User: My target is a HEPN domain-containing protein with this sequence: MKMLTTEWIGKAEEDFLVAQRELKTNPPAYDAVCFHSQQCVEKYLKAVLQEANVPFGKTHDLDVLLEQCKAFIPEIAALKRELLELSAFAVEIRYPGVSATDKDATENPATADAVRGAIRKFFKT

The starting design is a 75-residue minibinder: GERERREERREKALRHLRRDLIILHFAVHEFVDAAEELREAGDSGEEVEEARARLERKGGNVIEAYQEVVAAMAQ

Computed backbone of the complex, before any changes:
């Protein structure tokens, strides 16, 4: 595995751990849970592209990254809707009129863990 | 009973509609941002083409999200 790929995975793991920790605080930091869940997914997708030598620029668009990763891990295409929801909650809950529920805070880390698991299996880590 | 099961189905439908509306709202925001980026694209043909491709993708996301809301409302 390339050095930069390992760095992307390491940063993604930091985001995953932060999301898990913030979910357990009292009261839970729902905004932080959603944000770091999205960041975990973004960095894992970039790790796949980095290992495959596929340029991805500085994009933060999960749908762009997912489309590029389909060539290597076809099964993650089934998660497109979940990833769009993850992105929506990571951004929109910062604005008035949209509030994360405890169910949203549970589902977003679950989506992140599903992507994380698929990519870790792809790397056999 | 039946009344309780009917209320549970209604609650589930409303939660799904709420999720679909949040996704649609986000998709519209991204589409508007992509349109702004295209209007501000520089002289590079490559930069314009990348901005156009992003706009087309975000437009597709709006259409898909809207279709999900319509399907949820028809329930």
């Amino acid at each position: 595995m390339k050095m930069l790929t390992t760095e992307w995975i390491g940063k993604a793991e930091e985001d995953f751990l932060v999301a898990q920790r913030e979910l357990k605080t009292n009261p839970p930091a729902y905004d932080a849970v959603c944000f770091h869940s999205q960041q975990c997914v973004e960095k894992y997708l970039k790790a796949v592209l980095q290992e495959a030598n596929v340029p991805f620029g500085k994009t933060h668009d999960l749908d762009v990254l997912l489309e590029q990763c389909k060539a290597f891990i076809p099964e993650i295409a089934a998660l497109k809707r979940e990833l769009l929801e993850l992105s929506a909650f990571a951004v929109e809950i910062r604005y008035p009129g949209v509030s994360a529920t405890d169910k949203d805070a549970t589902e977003n880390p679950a989506t992140a863990d599903a992507v994380r698991g698929a990519i870790r299996k792809f790397f056999k880590t | 009973g039946e009344r309780e099961r009917r209320e549970e189905r209604r609650e589930k439908a409303l939660r799904h509609l709420r999720r679909d509306l949040i996704i649609l709202h986000f998709a519209v925001h991204e589409f508007v941002d992509a349109a702004e980026e295209l209007r501000e694209a520089g002289d590079s043909g490559e930069e314009v083409e990348e901005a156009r491709a992003r706009l087309e993708r975000k437009g597709g996301n709006v259409i898909e999200a809207y279709q999900e809301v319509v399907a949820a409302m028809a329930q």

Where do they meet?

Expert: Two binder helices lie across a mostly helical site. The target offers a largely nonpolar patch at Leu84, Ala88, Phe89 and Val91, bordered by acids such as Asp61, Asp63, Glu85, Glu92, Asp104 and Glu107 and by the basic Lys80, Arg81 and Lys103. All structures and binding outcomes here are predictions, with no experiment behind them.

Each trial makes replacements in the parent sequence, meaning the best binder so far.

User: What does trial 1, R19Q+I23R, do?

Expert: It is predicted to diminish binding sharply. In the parent sequence, Arg19 forms a salt bridge with target Glu85, and Ile23 rests against the same residue. The replacements remove one charge and put another in place of a nonpolar contact. Either could hurt, but the variant has no reliable pose to inspect.

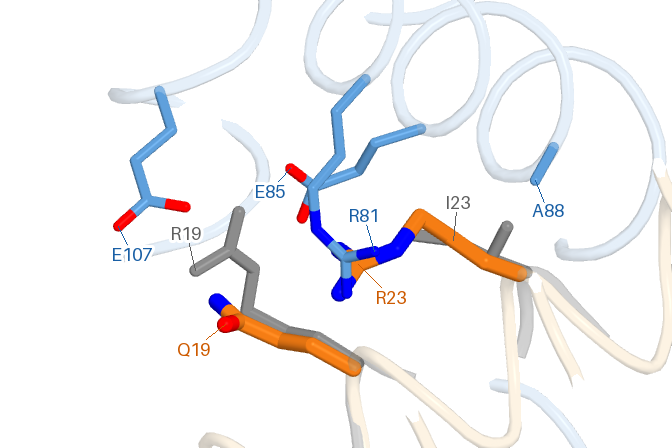
R19Q+I23R is overlaid on the parent pose near target Arg81, Glu85, Ala88 and Glu107, with old side chains gray, new ones orange and target residues blue. In every panel, a dashed line is a polar contact in that particular model; the text follows the consensus of the predictions, so the two can differ.

User: And trial 2, R15H+E30D?

Expert: This pair is predicted to boost binding greatly, and it becomes the parent sequence. Binder Arg15 sits near the like charge of target Lys103, whereas the mostly neutral His15 lies against target Lys103 and Glu107 and hydrogen-bonds to the latter. Binder Arg19 also gains contacts with target Phe89, Glu107 and Asn108. Position 30 still puts an acid near target Asp61, so histidine seems the likelier contributor, though the trial does not separate them.

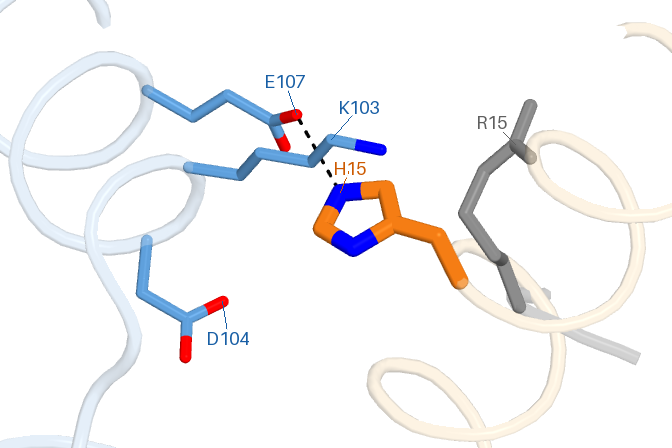
R15H is shown with target Lys103, Asp104 and Glu107.

User: How does trial 3, F26M+E64R, fare?

Expert: Predicted binding diminishes greatly. Binder Phe26 covers target Leu84, Ser87, Ala88, Val91 and Glu92, while Glu64, on the binder's second helix, pairs with target Lys80. Methionine lacks the broad ring and arginine may repel the lysine, although the variant cannot be placed well enough to tell.

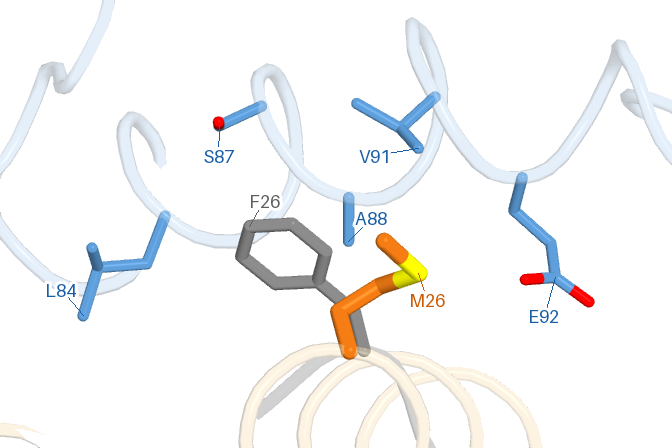
F26M appears among target Leu84, Ser87, Ala88, Val91 and Glu92.

User: Trial 4 is D20F+N61R. What happens?

Expert: It is expected to diminish binding severely, leaving no dependable pose. Binder Asp20 makes a salt bridge to target Arg81, which phenylalanine cannot do. Binder Asn61 hydrogen-bonds to target Asp63 and Lys80 and leans on Leu84, a niche that may be too tight for arginine.

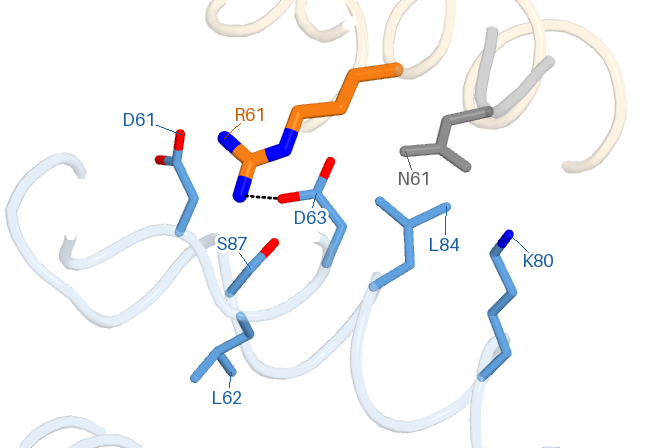
N61R is drawn beside target Asp63, Lys80 and Leu84.

User: What about H15Y+R19Y+N61Y in trial 5?

Expert: Together they are predicted to diminish binding greatly. In the parent sequence, Arg19 forms salt bridges with target Glu85, Asp104 and Glu107, while binder His15 and Asn61 supply hydrogen bonds. Bulky, uncharged tyrosines probably cannot reproduce that network, though their own contacts are uncertain.

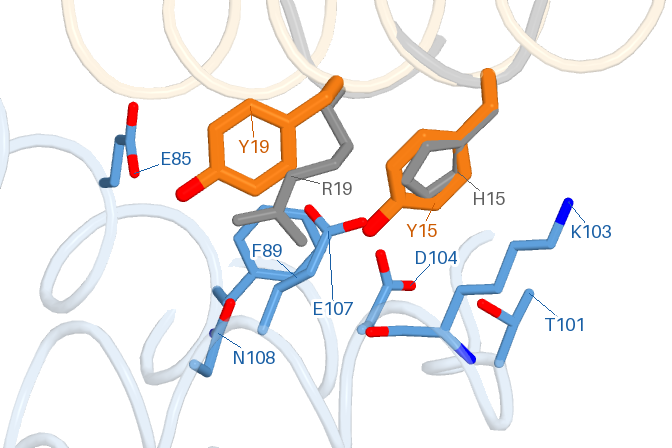
H15Y+R19Y is overlaid on the parent pose near target Glu85, Phe89, Lys103, Asp104 and Glu107.

User: And trial 6, I23V+D30Q+R57L?

Expert: This combination is predicted to boost binding, and all three replacements join the parent sequence. Binder Gln30 hydrogen-bonds to target Asp61, where the aspartate faces a like charge. Binder Leu57 settles against target Asp63 and Val64, which the arginine only grazes. At position 23, valine touches target Arg81 and Glu85 instead of Leu84, Glu85 and Ala88.

Some packing is lost elsewhere, and binder Asp20 now lies near the like charge of target Glu85. Relief of repulsion at position 30 and a closer fit at 57 may outweigh those costs, but no single replacement can take the credit.

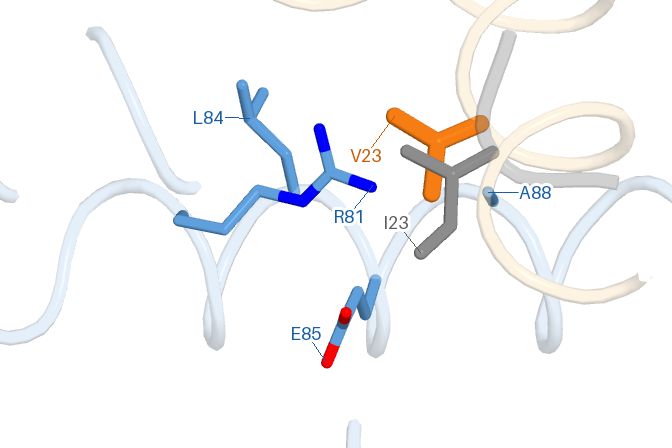
I23V is shown with target Arg81, Leu84, Glu85 and Ala88.

User: What comes of trial 7, R18V+H25Y+N61K?

Expert: Binding is predicted to diminish steeply. Binder Arg18 holds the backbone of target Ser99 and pairs with Asp104, binder His25 hydrogen-bonds to target Glu92, and binder Asn61 links target Asp63 and Lys80. Altering all these polar contacts at once may be too disruptive, and no trustworthy arrangement emerges for the variant.

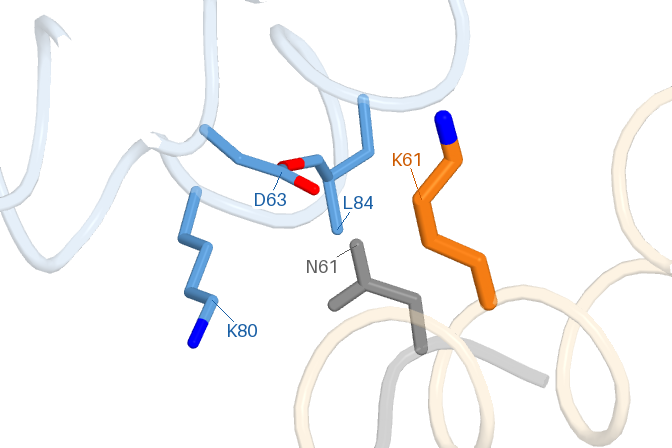
N61K appears beside target Asp63, Lys80 and Leu84.

User: Trial 8 tries L14E+F26Y. How does it compare?

Expert: Predicted binding is essentially unchanged, so the parent sequence stays. Binder position 14 has no lasting target contact with either side chain. Binder Tyr26 covers target Ser87, Ala88 and Val91 just as phenylalanine does, suggesting that the shared ring is what matters.

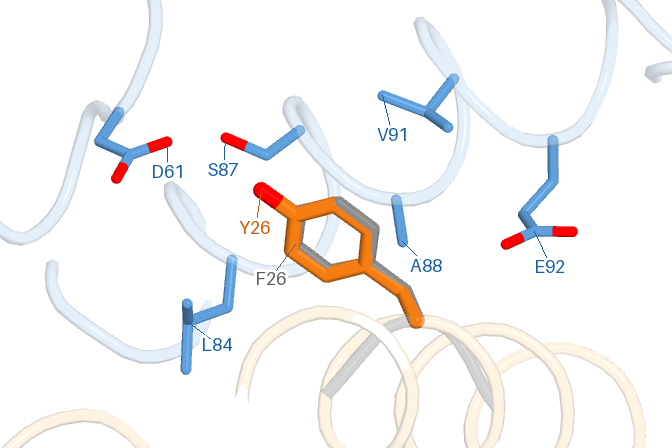
F26Y is drawn with target Ser87, Ala88, Val91 and their neighbours.

User: And F26Y+V48A+Q67E in trial 9?

Expert: It leaves predicted binding about level and is not carried forward. Tyrosine keeps the ring's contacts, and binder positions 48 and 67 do not steadily engage the target before or after. The hydrogen bond from binder Gln30 to target Asp61 disappears without evident cost, so that bond may be dispensable.

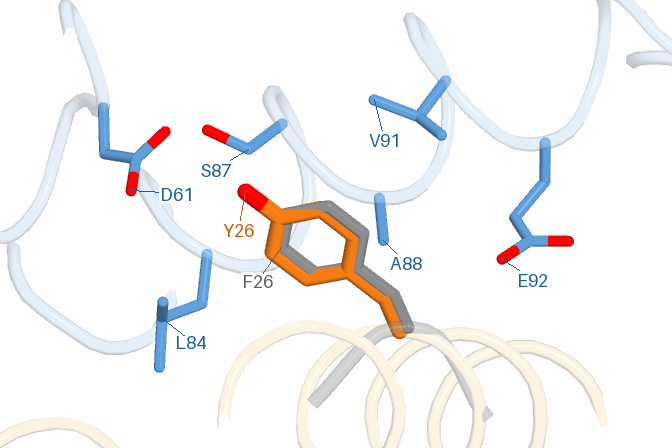
F26Y is shown near target Asp61, Ser87, Ala88 and Val91.

User: What does trial 10, H15D+F26Y, give?

Expert: It is predicted to diminish binding greatly. Binder Asp15 gives up histidine's contacts with target Lys103 and Glu107 and brings a negative charge near target Asp104. Since the tyrosine keeps its packing and appears tolerated in earlier trials, aspartate is the probable cause.

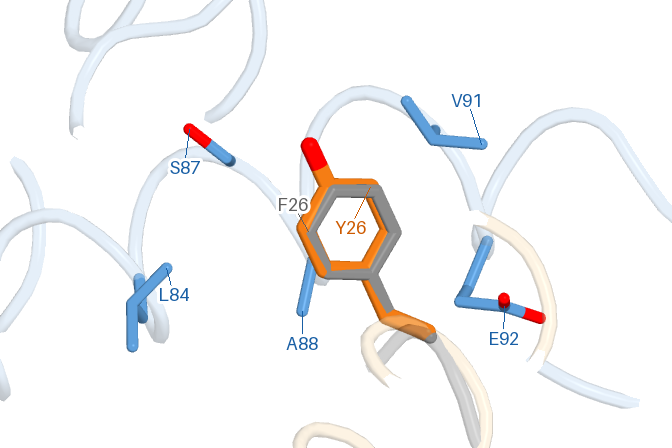
F26Y appears with target Leu84, Ser87, Ala88, Val91 and Glu92.

User: How about trial 11, R19I+N61S?

Expert: These replacements strongly diminish predicted binding. Binder Ile19 still touches target Glu85 and Phe89, but lacks arginine's salt bridges and its hydrogen bond to target Asn108. Binder Ser61, shorter than asparagine, scarcely reaches target Asp63, Lys80 and Leu84. New packing on target Leu84 by binder Val23 and Phe26 apparently cannot make up for the polar losses.

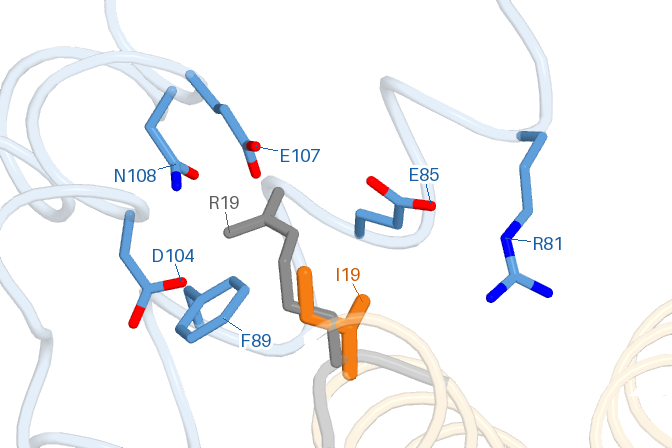
R19I is drawn among target Glu85, Phe89, Asp104, Glu107 and Asn108.

User: And trial 12, H15S+I22V?

Expert: The pair is predicted to diminish binding. Binder Ser15 only brushes target Lys103 and loses histidine's hold on target Glu107. Binder Val22 keeps isoleucine's contacts with target Phe89 and Glu92, which points tentatively to serine being too short.

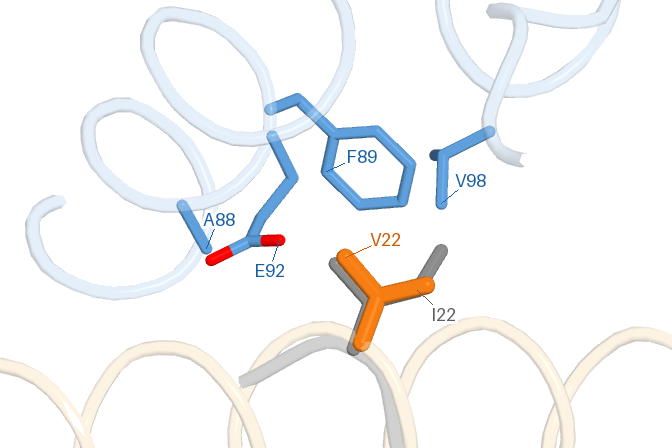
I22V is shown with target Ala88, Phe89, Glu92 and Val98.

User: What happens with E64D+E68I in trial 13?

Expert: Expected binding holds steady, and the parent sequence is retained. Binder Glu64 by now only skims target Lys80 and Arg81, so little seems lost when the shorter aspartate falls out of reach. Binder Ile68 rests on target Arg81 as glutamate does, suggesting that this contact needs no charge.

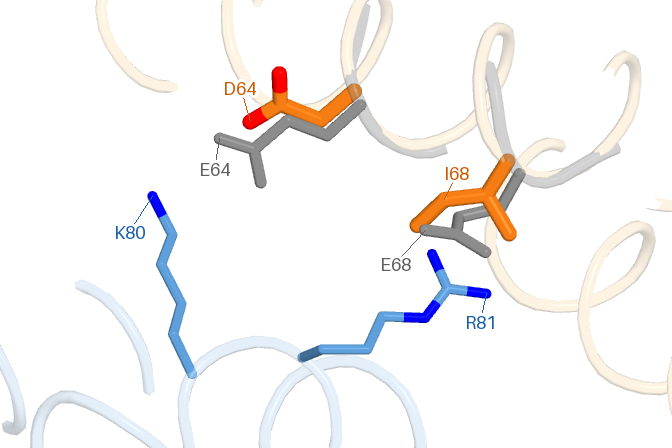
E64D+E68I appears beside target Lys80 and Arg81.

User: Trial 14 is R18M+N61S. What is the result?

Expert: Binding is predicted to diminish by a wide margin. Binder Met18 loses arginine's links to target Ser99 and Asp104, and binder Ser61 again lacks asparagine's hydrogen bonds. Binder His15 also slips off target Glu107. With both helices losing polar contacts, the cost cannot be assigned to one replacement.

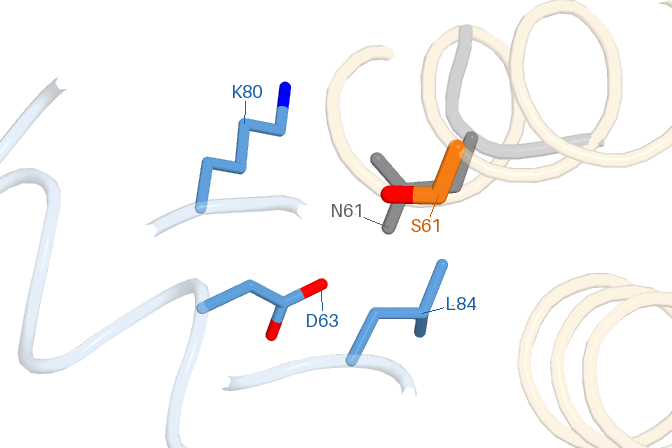
N61S is drawn with target Asp63, Lys80 and Leu84.

User: And trial 15, R19D+R54H?

Expert: This is expected to diminish binding heavily. Binder Asp19 still meets target Phe89, but it probably repels target Asp104 and Glu107, which arginine attracts. Binder His54 trades a salt bridge with target Asp61 for glancing contact. The hydrogen bonds from binder His15 and His25 vanish too.

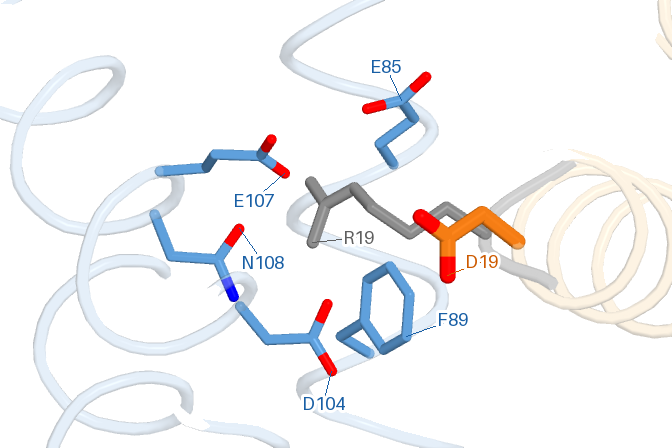
R19D is shown among target Glu85, Phe89, Asp104, Glu107 and Asn108.

User: How does F26D+Q30I do in trial 16?

Expert: Predicted binding diminishes sharply. Of the ring's contacts, binder Asp26 keeps only target Ala88, and it puts a like charge near target Glu92. Binder Ile30 cannot hydrogen-bond to target Asp61, and binder Leu57 leaves target Val64. Swapping a ring for a charge over the nonpolar patch plausibly explains much of the loss.

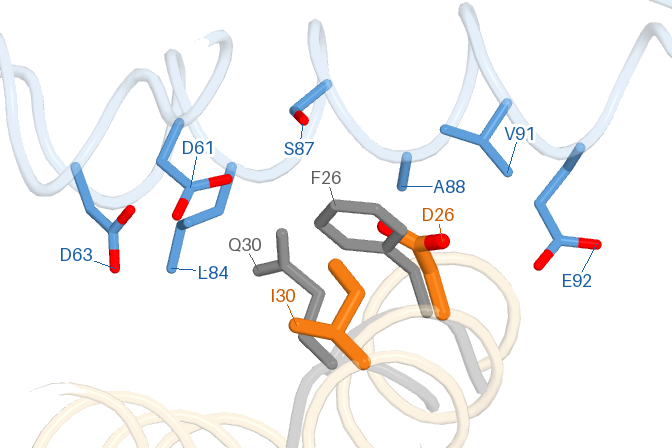
F26D+Q30I appears near target Asp61, Ser87, Ala88, Val91 and Glu92.

User: What about trial 17, F26Y+H29N+V32L?

Expert: No real change in binding is predicted, so the parent sequence stands. Tyrosine again preserves the ring's packing. Binder Asn29 makes only a faint contact with target Glu92, where histidine has no steady one, and binder position 32 stays out of the interface.

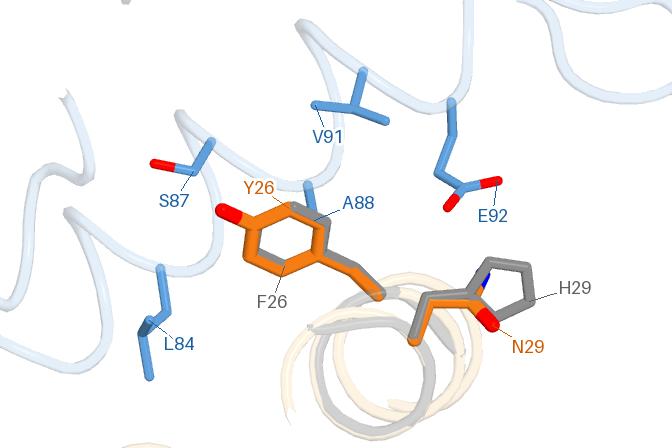
F26Y+H29N is drawn with target Ser87, Ala88, Val91 and Glu92.

User: And G1S+V23L+F26N in trial 18?

Expert: The set is predicted to diminish binding greatly. Binder Asn26 retains target Ala88 but loses Ser87 and Val91. Binder Leu23 exchanges target Arg81 for Leu84 while keeping Glu85, binder Gln30 loses its hydrogen bond, and position 1 remains uninvolved. The missing ring is a likely cause, although leucine may contribute.

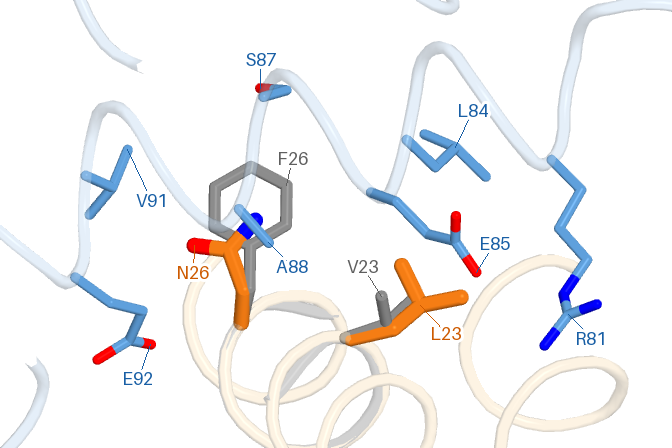
V23L+F26N is shown with target Arg81, Leu84, Glu85, Ser87, Ala88 and Val91.

User: What does trial 19, H15R+F26Y, do?

Expert: It greatly diminishes predicted binding. Restored binder Arg15 lies against target Lys103, another positive residue, and lacks histidine's packing and hydrogen bond with target Glu107. The tyrosine keeps its usual contacts, so position 15 is probably responsible.

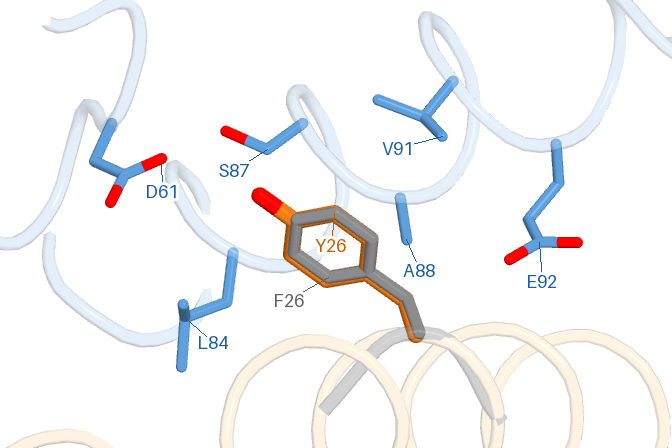
F26Y appears near target Asp61, Leu84, Ser87, Ala88, Val91 and Glu92.

User: Which design is best overall?

Expert: The one from trial 6, which is predicted to boost binding greatly over the start and has a confidently modelled interface. It carries R15H+I23V+E30Q+R57L, and its sequence is: GERERREERREKALHHLRRDLIVLHFAVHQFVDAAEELREAGDSGEEVEEARARLELKGGNVIEAYQEVVAAMAQ

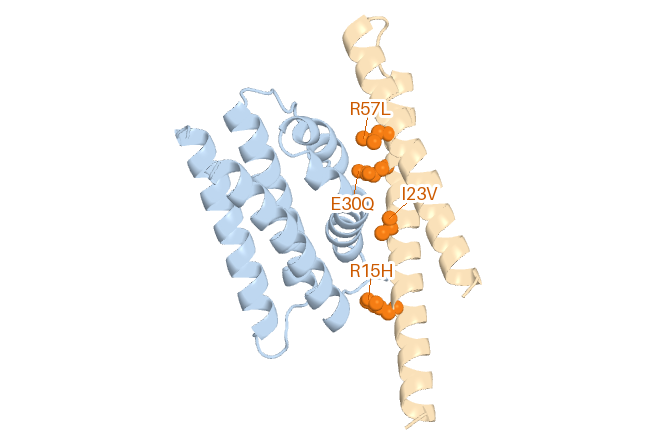
The whole complex shows the target in pale blue and the binder in pale orange, with side chains that differ from the start as orange spheres.

User: So what does this target want from a binder?

Expert: The predictions favor an aromatic ring flanked by well-matched polar groups, though every trial combines replacements, so individual roles are inferred. On the first helix, position 26 suits phenylalanine or tyrosine over target Ser87, Ala88 and Val91. Binder Arg18 and Arg19 serve the target's acidic cluster of Glu85, Asp104 and Glu107. At position 15, histidine fits between target Lys103 and Glu107 better than arginine, aspartate or serine appears to. Binder Ile22 and Val23 add nonpolar packing, binder Asp20 and His25 meet target Arg81 and Glu92 respectively, and neutral Gln30 avoids repelling target Asp61.

On the second helix, the favored design has Asn61 linking target Asp63 and Lys80, Arg54 and Lys58 facing the target's Asp61 and Asp63 pair, and Leu57 packing beside them. Binder positions 14, 29, 32, 48 and 67 appear tolerant, as do 64 to aspartate and 68 to isoleucine.

The predictions argue against acids at binder positions 15, 19 and 26, against losing the ring at 26 or the arginines at 18 and 19, and against shortening or enlarging Asn61.